# Mutating an antibody Fv against an auxin-induced SAUR protein

The target was an auxin-induced SAUR from Mesangiospermae, possibly a single domain.

Target sequence: MAILGMIKKSSTTKDVPKGHFVVYVGETQKKRFVVPISFLNEPLFQHLLSQVEEEFGFNHPMGGVTIPCSEDFFIDLTSRLRK

Starting Fv, with heavy (H:) and light (L:) chains each numbered sequentially: VH: QVQLQESGPGLVKPSETLSLTCTVSGGSIDPLYESWGWIRQPPGKGLEWIGSIFGSGFTNYNPSLKSRVTISVDTSKNQFSLKMNSMTAADTAVYYCARLEPRKVDKSQRKWVSAFEYWGQGTLVTVSS VL: QSALTQPPSVSGAPGQRVAISCTGSSANIGAGSYVHWYQQLPRTAPKLLIYGNSNRPSGVPDRFSGSQSGTSASLVITGLQPEDEADYFCQSSDRRRRRRVFGTGTKVTVL

A model of the two together, with the target as the first chain:
């Protein structure tokens, strides 16, 4: 449950709208994205998070979910989730 | 049904670069779901993971080999490749390409794992003068 | 850099039960990383036998089962058959070092 705990913490910060959570994207320069919690129900997003957890883990120094992919890839993925 | 086939030289001289290609047939490389890997096995010994390349374009290399390994994908040819610099006799092994297949695990339907489900037949690479 | 530890060999008569241990550490299996198992028949590529600790891909007989506890995993073969004579490898991940790690391998001999 570590990933759900991280998501829950990020969704309760004052800078995050209700029903959203924070994701950091990138290898060196990590850009902050605020995404809907509904993405956690999407198979593509679930697979990406599982892959990151399996290969890299979620041990971010500042907390939150970090995804080591390009910003362009992440934007493309999120645009597909819009349906 | 997905099939993988390694190709490349069977003999490499010490200090030279190994270049192998894995051709994928019976399916196409899907950048969103599918990831690929290279594994090697010295004769009579165990398996060693060399590295993986993911649908996102990221690579993850065995730290013991990272300084001399590059894995890349050419989606237009349904191929992915391994380059390994500075080969030595210790690098003599059968080299396998494989696909990391995403599978849902247990109950939650929210958790996936990736295991090497599809493998090439393997190609022996001998490093010798 | 450590491999997961497996016994070098185990043996059994046809119909018997054999178990293969896969011992990791708090860095891999003990950190919650899943374990996969591969069967390698002589002079062939490995074949996925178990994924995600205990799941069988289609076509793998139910006499093969996997489990995980603590820092270790186990593969059990019941009703041992001659065609089960092969090398078996576990595989897990060390997320901190970003490394997929195989076990040392176990040769199963059918007597």

Nothing here was measured; every structure and every effect on binding is a computed prediction.

## 1. H:Ser56Phe and H:Arg110Leu

For the variant changing H:serine 56 to phenylalanine and H:arginine 110 to leucine, the predicted interface was about as good as the starting one. In CDR-H2, the ring traded serine's Cys69 contact for Leu44, His47 and Leu48, keeping Phe73 (unprefixed residues are the target's). In CDR-H3, leucine reached Leu4 but lost arginine's hydrogen bond to Asn41. Gains and losses may have cancelled, and the starting design remained the current lead.

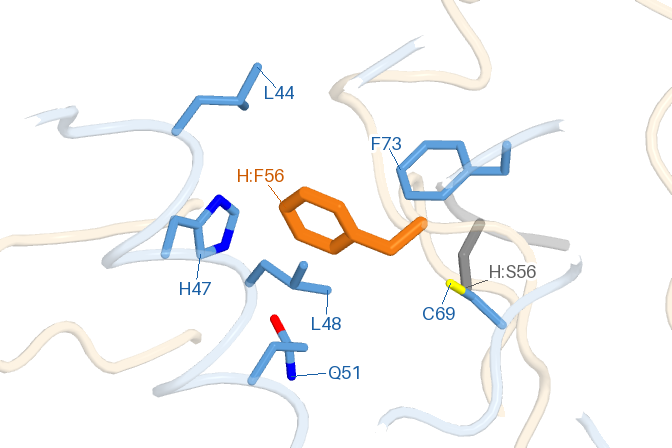
H:Ser56Phe near target Leu44, His47, Leu48 and Phe73, with the old side chain gray, the new one orange and target residues blue. Throughout, dashed lines are the polar contacts of just the one model drawn; a bond that most other predictions lack is treated as absent in the text.

## 2. H:Ile29Ser and H:Pro31Leu

H:isoleucine 29 to serine with H:proline 31 to leucine gave a predicted improvement and became the current lead. Neither new CDR-H1 residue touched the target steadily, and of the old pair only proline had grazed it, at Phe73. The pose shifted, however: H:Leu32 left Leu44, Phe73 and Arg80, H:Glu34 and H:Phe54 met His47, and H:Ser52 hydrogen-bonded to Glu55. The benefit was probably indirect, perhaps through a reshaped loop.

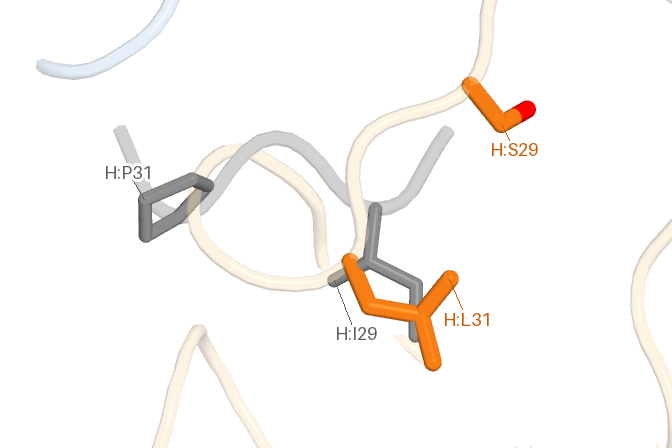
H:Pro31Leu and H:Ile29Ser, with the old binder laid onto the new pose and no target residue close enough to draw.

## 3. H:Pro102Gln and L:Arg98Ile

Relative to the current lead, H:proline 102 to glutamine with L:arginine 98 to isoleucine greatly weakened the predicted association and was rejected. The CDR-H3 proline had rested against Gln46 and His47, whereas glutamine hydrogen-bonded to His47 and Ser50. In CDR-L3, isoleucine lost arginine's contact with Phe56. Arginine's long side chain can lie along an aromatic ring, so that loss may have outweighed the new bonds.

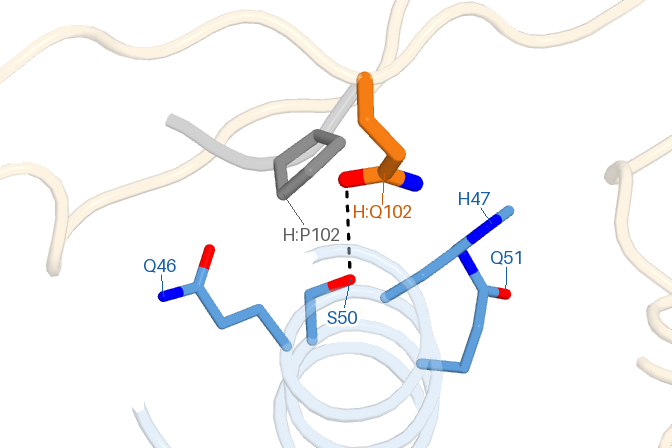
H:Pro102Gln beside target Gln46, His47, Ser50 and Gln51.

## 4. H:Phe54Asp and H:Gln109Asn

With H:phenylalanine 54 to aspartate and H:glutamine 109 to asparagine, the variant was predicted to bind far worse. The CDR-H2 ring had nestled among His47, Leu48, Phe73 and Leu77, while aspartate only skimmed the surface. Asparagine also lost glutamine's Ala2 contact. Putting a charge against a largely hydrophobic patch was the likelier problem, and neither mutation was kept.

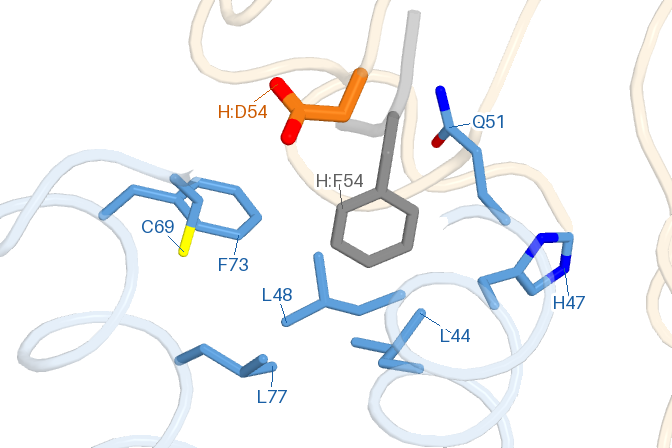
H:Phe54Asp with target His47, Leu48, Phe73 and Leu77.

## 5. H:Pro102Tyr and L:Arg99Lys

H:proline 102 to tyrosine with L:arginine 99 to lysine came out as a predicted wash, leaving the current lead in place. Tyrosine kept the His47 contact, exchanged Gln46 for Ser50 and hydrogen-bonded to Gln51. Lysine, like arginine, only brushed Glu55. Evidently H:102 could accommodate a large ring, at least in this pairing.

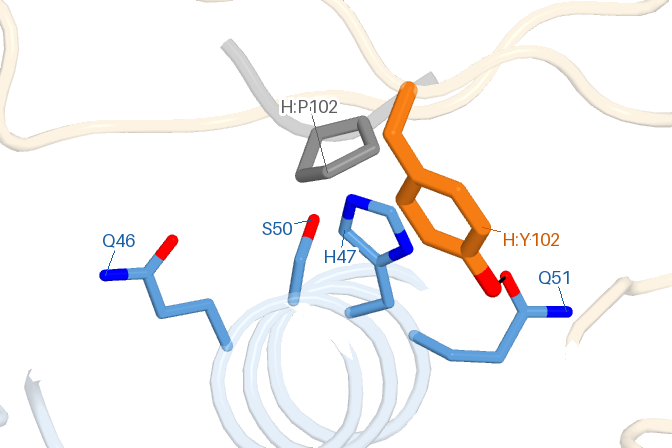
H:Pro102Tyr near target Gln46, His47, Ser50 and Gln51.

## 6. H:Ser35Ala and H:Ser52Tyr

Changing H:serine 35 to alanine and H:serine 52 to tyrosine weakened the predicted association, so both were dropped. Alanine lacked the hydroxyl that had bonded to Gln51. Tyrosine preserved the hydrogen bond to Glu55 and leaned on Gln51, but H:Phe58 lost Val52 and Pro68. The missing bond or the added bulk could have been responsible.

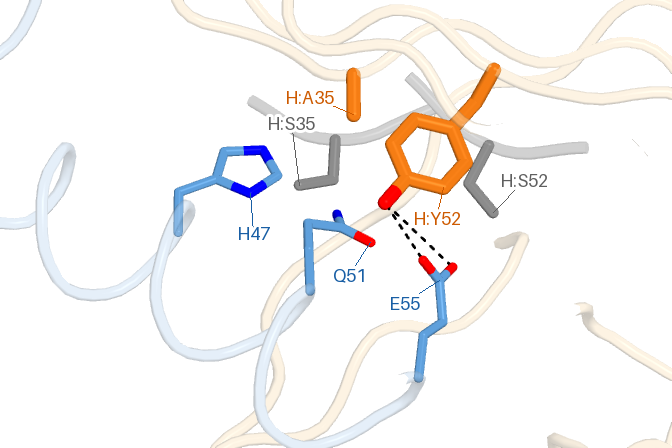
H:Ser52Tyr and H:Ser35Ala beside target His47, Gln51 and Glu55.

## 7. H:Asn60Trp and L:Arg95Ser

For H:asparagine 60 to tryptophan with L:arginine 95 to serine, the modelled interface was much worse, and the variant was set aside. Tryptophan retained asparagine's Glu55 hydrogen bond and Phe56 contact, adding Gln51, though neighboring H:Ser52 lost its bond to Glu55. Serine was apparently too short to replace arginine, which had bonded to the Glu53 backbone and lain against Phe56.

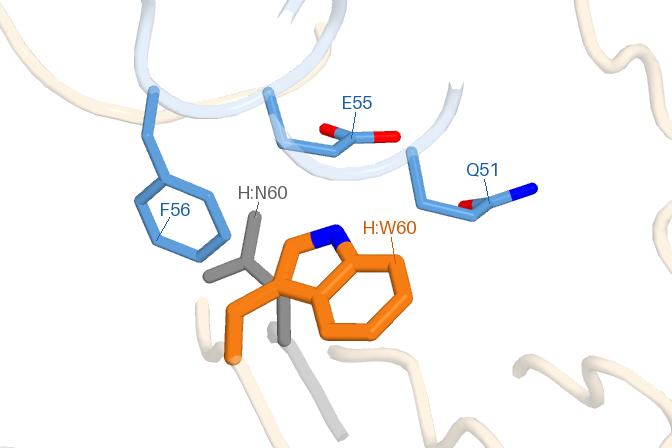
H:Asn60Trp with target Gln51, Glu55 and Phe56.

## 8. H:Ser56Phe and L:Ser93Lys

H:serine 56 to phenylalanine with L:serine 93 to lysine produced a large predicted impairment and was discarded. H:Ser56 had only grazed Phe73, while the ring reached a broad patch including Leu48, Val52, Phe56 and Pro68. Lysine replaced a hydrogen bond to the Glu54 backbone with a salt bridge to Glu55. These attractive contacts came with a shifted pose that cost H:Tyr33 its Leu44 contact and H:Ser52 its Glu55 bond, which may have mattered more.

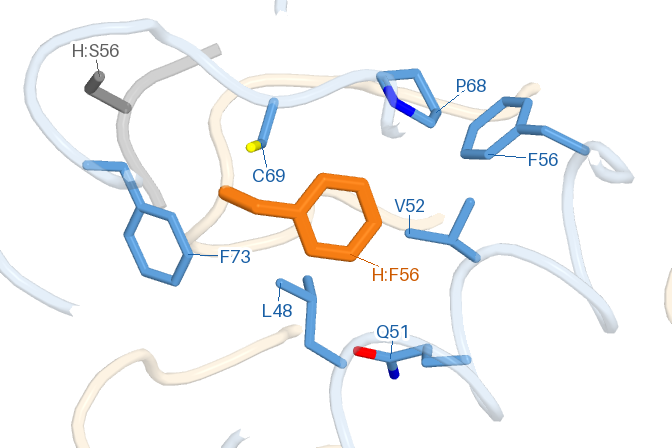
H:Ser56Phe near target Leu48, Val52, Phe56, Pro68 and Phe73, with the old binder laid onto the new pose.

## 9. H:Tyr33Asn and L:Ser93Ile

Against the current lead, H:tyrosine 33 to asparagine with L:serine 93 to isoleucine left the predicted association essentially unchanged and was not adopted. Tyrosine had touched Leu44 and Arg80; asparagine kept Leu44 and hydrogen-bonded to Arg80. Isoleucine lay against Glu54 and Glu55, and L:Arg95 took over serine's bond to the Glu54 backbone, possibly compensating.

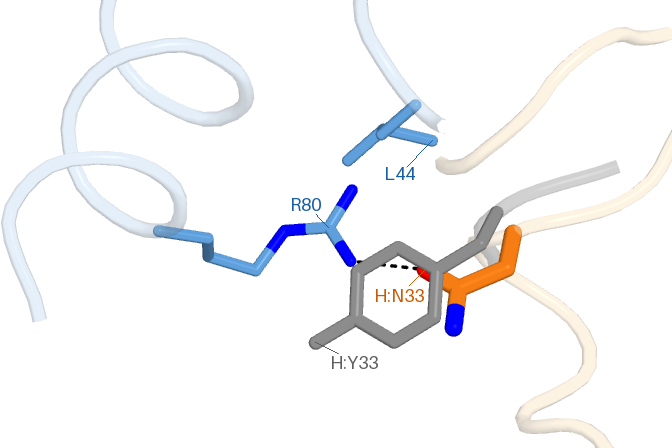
H:Tyr33Asn beside target Leu44 and Arg80.

## 10. H:Gly57Val and H:Phe58Met

The variant with H:glycine 57 to valine and H:phenylalanine 58 to methionine was predicted to bind worse and was dropped. Valine pressed against Phe73, which glycine had scarcely reached. Methionine kept much of the ring's hydrophobic patch but lost Phe56 and Phe73, and H:Ser35 lost its Gln51 bond. Glycine permits backbone shapes that valine resists, so CDR-H2 may also have been strained.

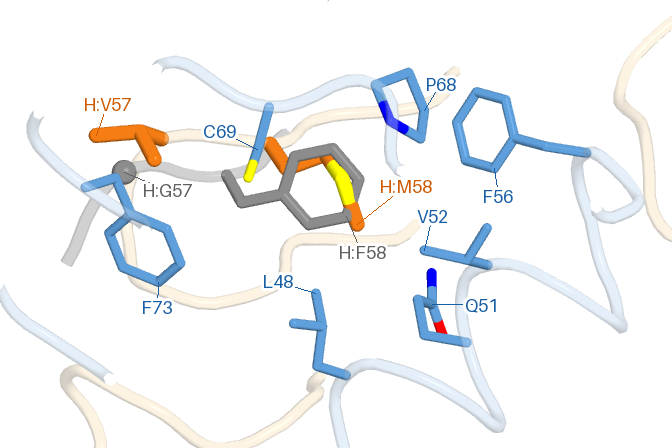
H:Phe58Met and H:Gly57Val near target Leu48, Val52, Phe56, Pro68 and Phe73.

## 11. H:Glu101Thr and L:Ser93Ile

H:glutamate 101 to threonine with L:serine 93 to isoleucine was a predicted impairment and was not kept. Threonine lost glutamate's faint His47 contact, and isoleucine again traded the Glu54 backbone bond for contact with Glu54 and Glu55. Since isoleucine was tolerated in variant 9, threonine was a plausible suspect, though its contacts explained little.

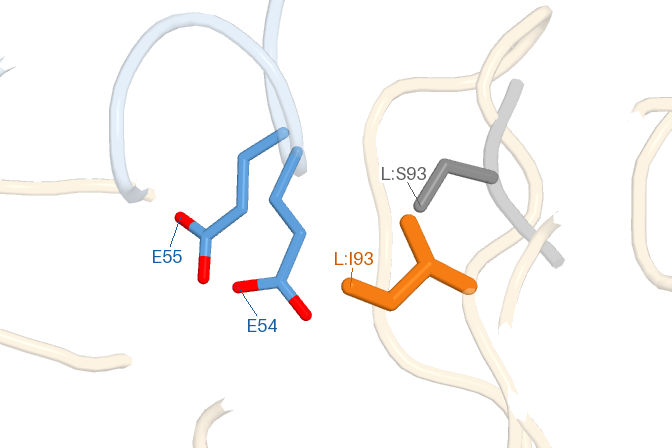
L:Ser93Ile beside target Glu54 and Glu55.

## 12. H:Ser52Tyr and H:Asn60Thr

H:serine 52 to tyrosine together with H:asparagine 60 to threonine sharply weakened the predicted association, so the current lead stood. Both original residues had hydrogen-bonded to Glu55, and neither replacement did. Tyrosine bonded to Gln51 instead, while threonine also lost Phe56. Together with variants 6 and 7, this suggested that the compact serine and asparagine suited Glu55.

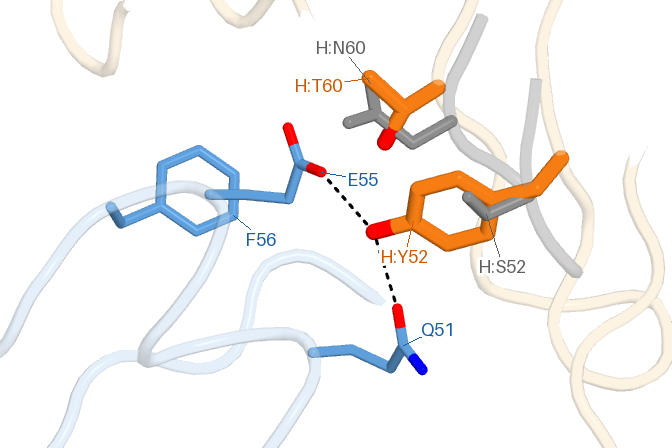
H:Ser52Tyr and H:Asn60Thr with target Gln51, Glu55 and Phe56.

## 13. H:Phe58Leu and H:Phe116Leu

With H:phenylalanine 58 to leucine and H:phenylalanine 116 to leucine, the variant was predicted to bind better and became the current lead. H:Leu58 kept Phe56, Pro68 and Cys69 while giving up Leu48, Val52 and Phe73. H:Tyr33 gained Phe73 and a hydrogen bond to Asp76, and H:Ser35 bonded to His47. Neither residue at H:116, in CDR-H3, touched the target steadily. The loops may have settled better, but the credit could not be divided between the mutations.

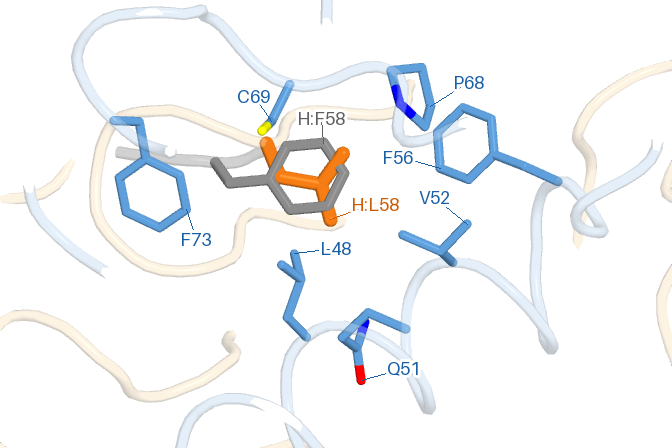
H:Phe58Leu near target Leu48, Val52, Phe56, Pro68, Cys69 and Phe73.

## 14. H:Phe54Leu and H:Leu100Lys

H:phenylalanine 54 to leucine with H:leucine 100 to lysine amounted to a predicted impairment and was rejected. H:Leu54 held His47 and Leu48 but lost Gln51, Phe73 and Leu77. H:Leu100 had made only glancing contacts, whereas lysine gained a Gln51 hydrogen bond and a Glu54 salt bridge. As in variant 4, the ring's coverage seemed hard to replace.

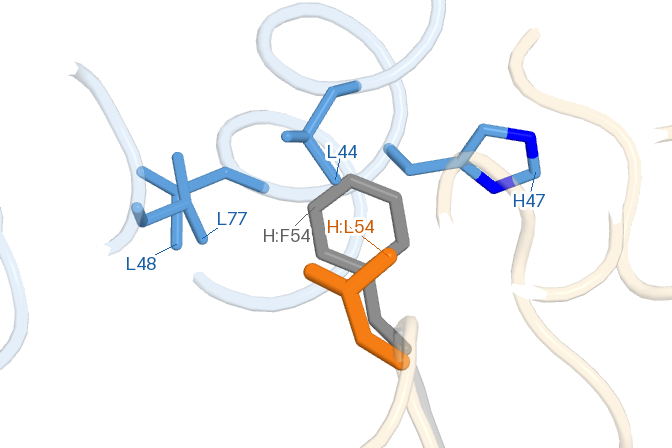
H:Phe54Leu near target Leu44, His47, Leu48 and Leu77, with the old binder laid onto the new pose.

## 15. H:Gly57Ala and H:Ser114Ala

Compared with the current lead, H:glycine 57 to alanine with H:serine 114 to alanine greatly weakened the predicted association, and neither was retained. H:Ala57 touched Phe73 but lost glycine's backbone-to-backbone hydrogen bond with Ser70. In CDR-H3, H:Ala114 kept the backbone bond to Glu54 but lost serine's bond to Gln51. Either loss could have mattered, and variant 10 had also suffered with a side chain at H:57.

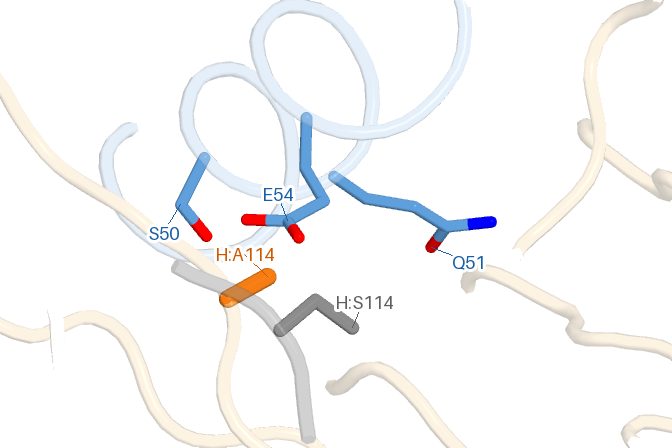
H:Ser114Ala beside target Ser50, Gln51 and Glu54.

## 16. H:Tyr33Phe and H:Pro102Ala

For H:tyrosine 33 to phenylalanine with H:proline 102 to alanine, predicted binding was worse, and the current lead stayed. Phenylalanine kept Leu44, Leu77 and Arg80 but lost Phe73 and the hydrogen bonds to Asp76 and Arg80. Alanine touched His47 as proline had. Asparagine at H:33 had bonded to Arg80 and been tolerated, so the missing polar group was a reasonable suspect.

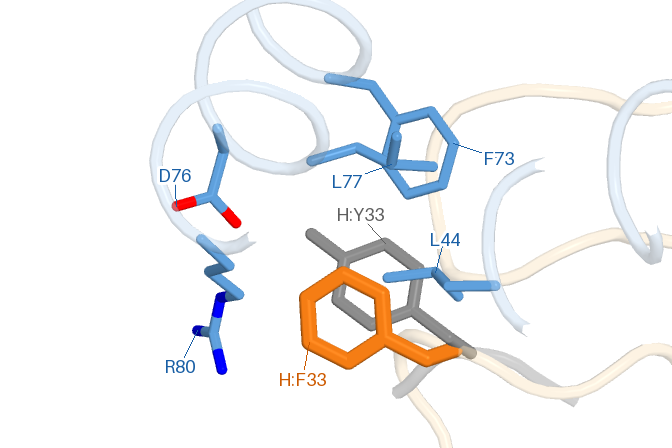
H:Tyr33Phe with target Leu44, Phe73, Asp76, Leu77 and Arg80.

## What this target wants from a binder

The best design was variant 13, carrying H:Ile29Ser, H:Pro31Leu, H:Phe58Leu and H:Phe116Leu. It was predicted to bind far better than the start, with moderate confidence in the modelled interface.

Final Fv: VH: QVQLQESGPGLVKPSETLSLTCTVSGGSSDLLYESWGWIRQPPGKGLEWIGSIFGSGLTNYNPSLKSRVTISVDTSKNQFSLKMNSMTAADTAVYYCARLEPRKVDKSQRKWVSALEYWGQGTLVTVSS VL: QSALTQPPSVSGAPGQRVAISCTGSSANIGAGSYVHWYQQLPRTAPKLLIYGNSNRPSGVPDRFSGSQSGTSASLVITGLQPEDEADYFCQSSDRRRRRRVFGTGTKVTVL

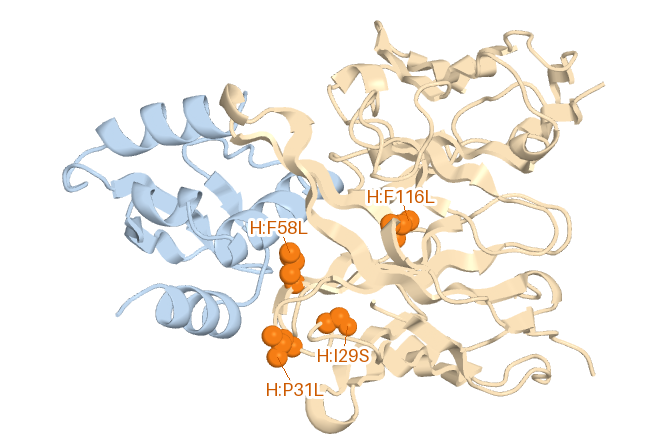
The final complex, with the target pale blue, the binder pale orange and side chains that differ from the start as orange spheres.

Because mutations came in pairs, single-position preferences remain inferences. On the hydrophobic side, the predictions favored an aromatic ring at H:54 against the helical patch of His47, Leu48, Phe73 and Leu77, and leucine at H:58 against Phe56, Pro68 and Cys69. They favored a hydrogen-bonding side chain at H:33 toward Arg80, and glycine at H:57 beside the Ser70 backbone.

Along the helix from His47 to Glu55, they favored small polar residues: serines at H:35, H:52 and H:114, and asparagine at H:60. Arginines at L:95 and L:98 suited the area around Phe56, while L:Arg100, never mutated, formed salt bridges with Glu54 and Glu55.

The predictions argued against a charge or a smaller side chain at H:54, a side chain at H:57, extra bulk at H:52 and shortening L:Arg95 or L:Arg98. They also cautioned against simply adding contacts: both predicted improvements involved residues without steady target contact and came with rearranged contacts elsewhere.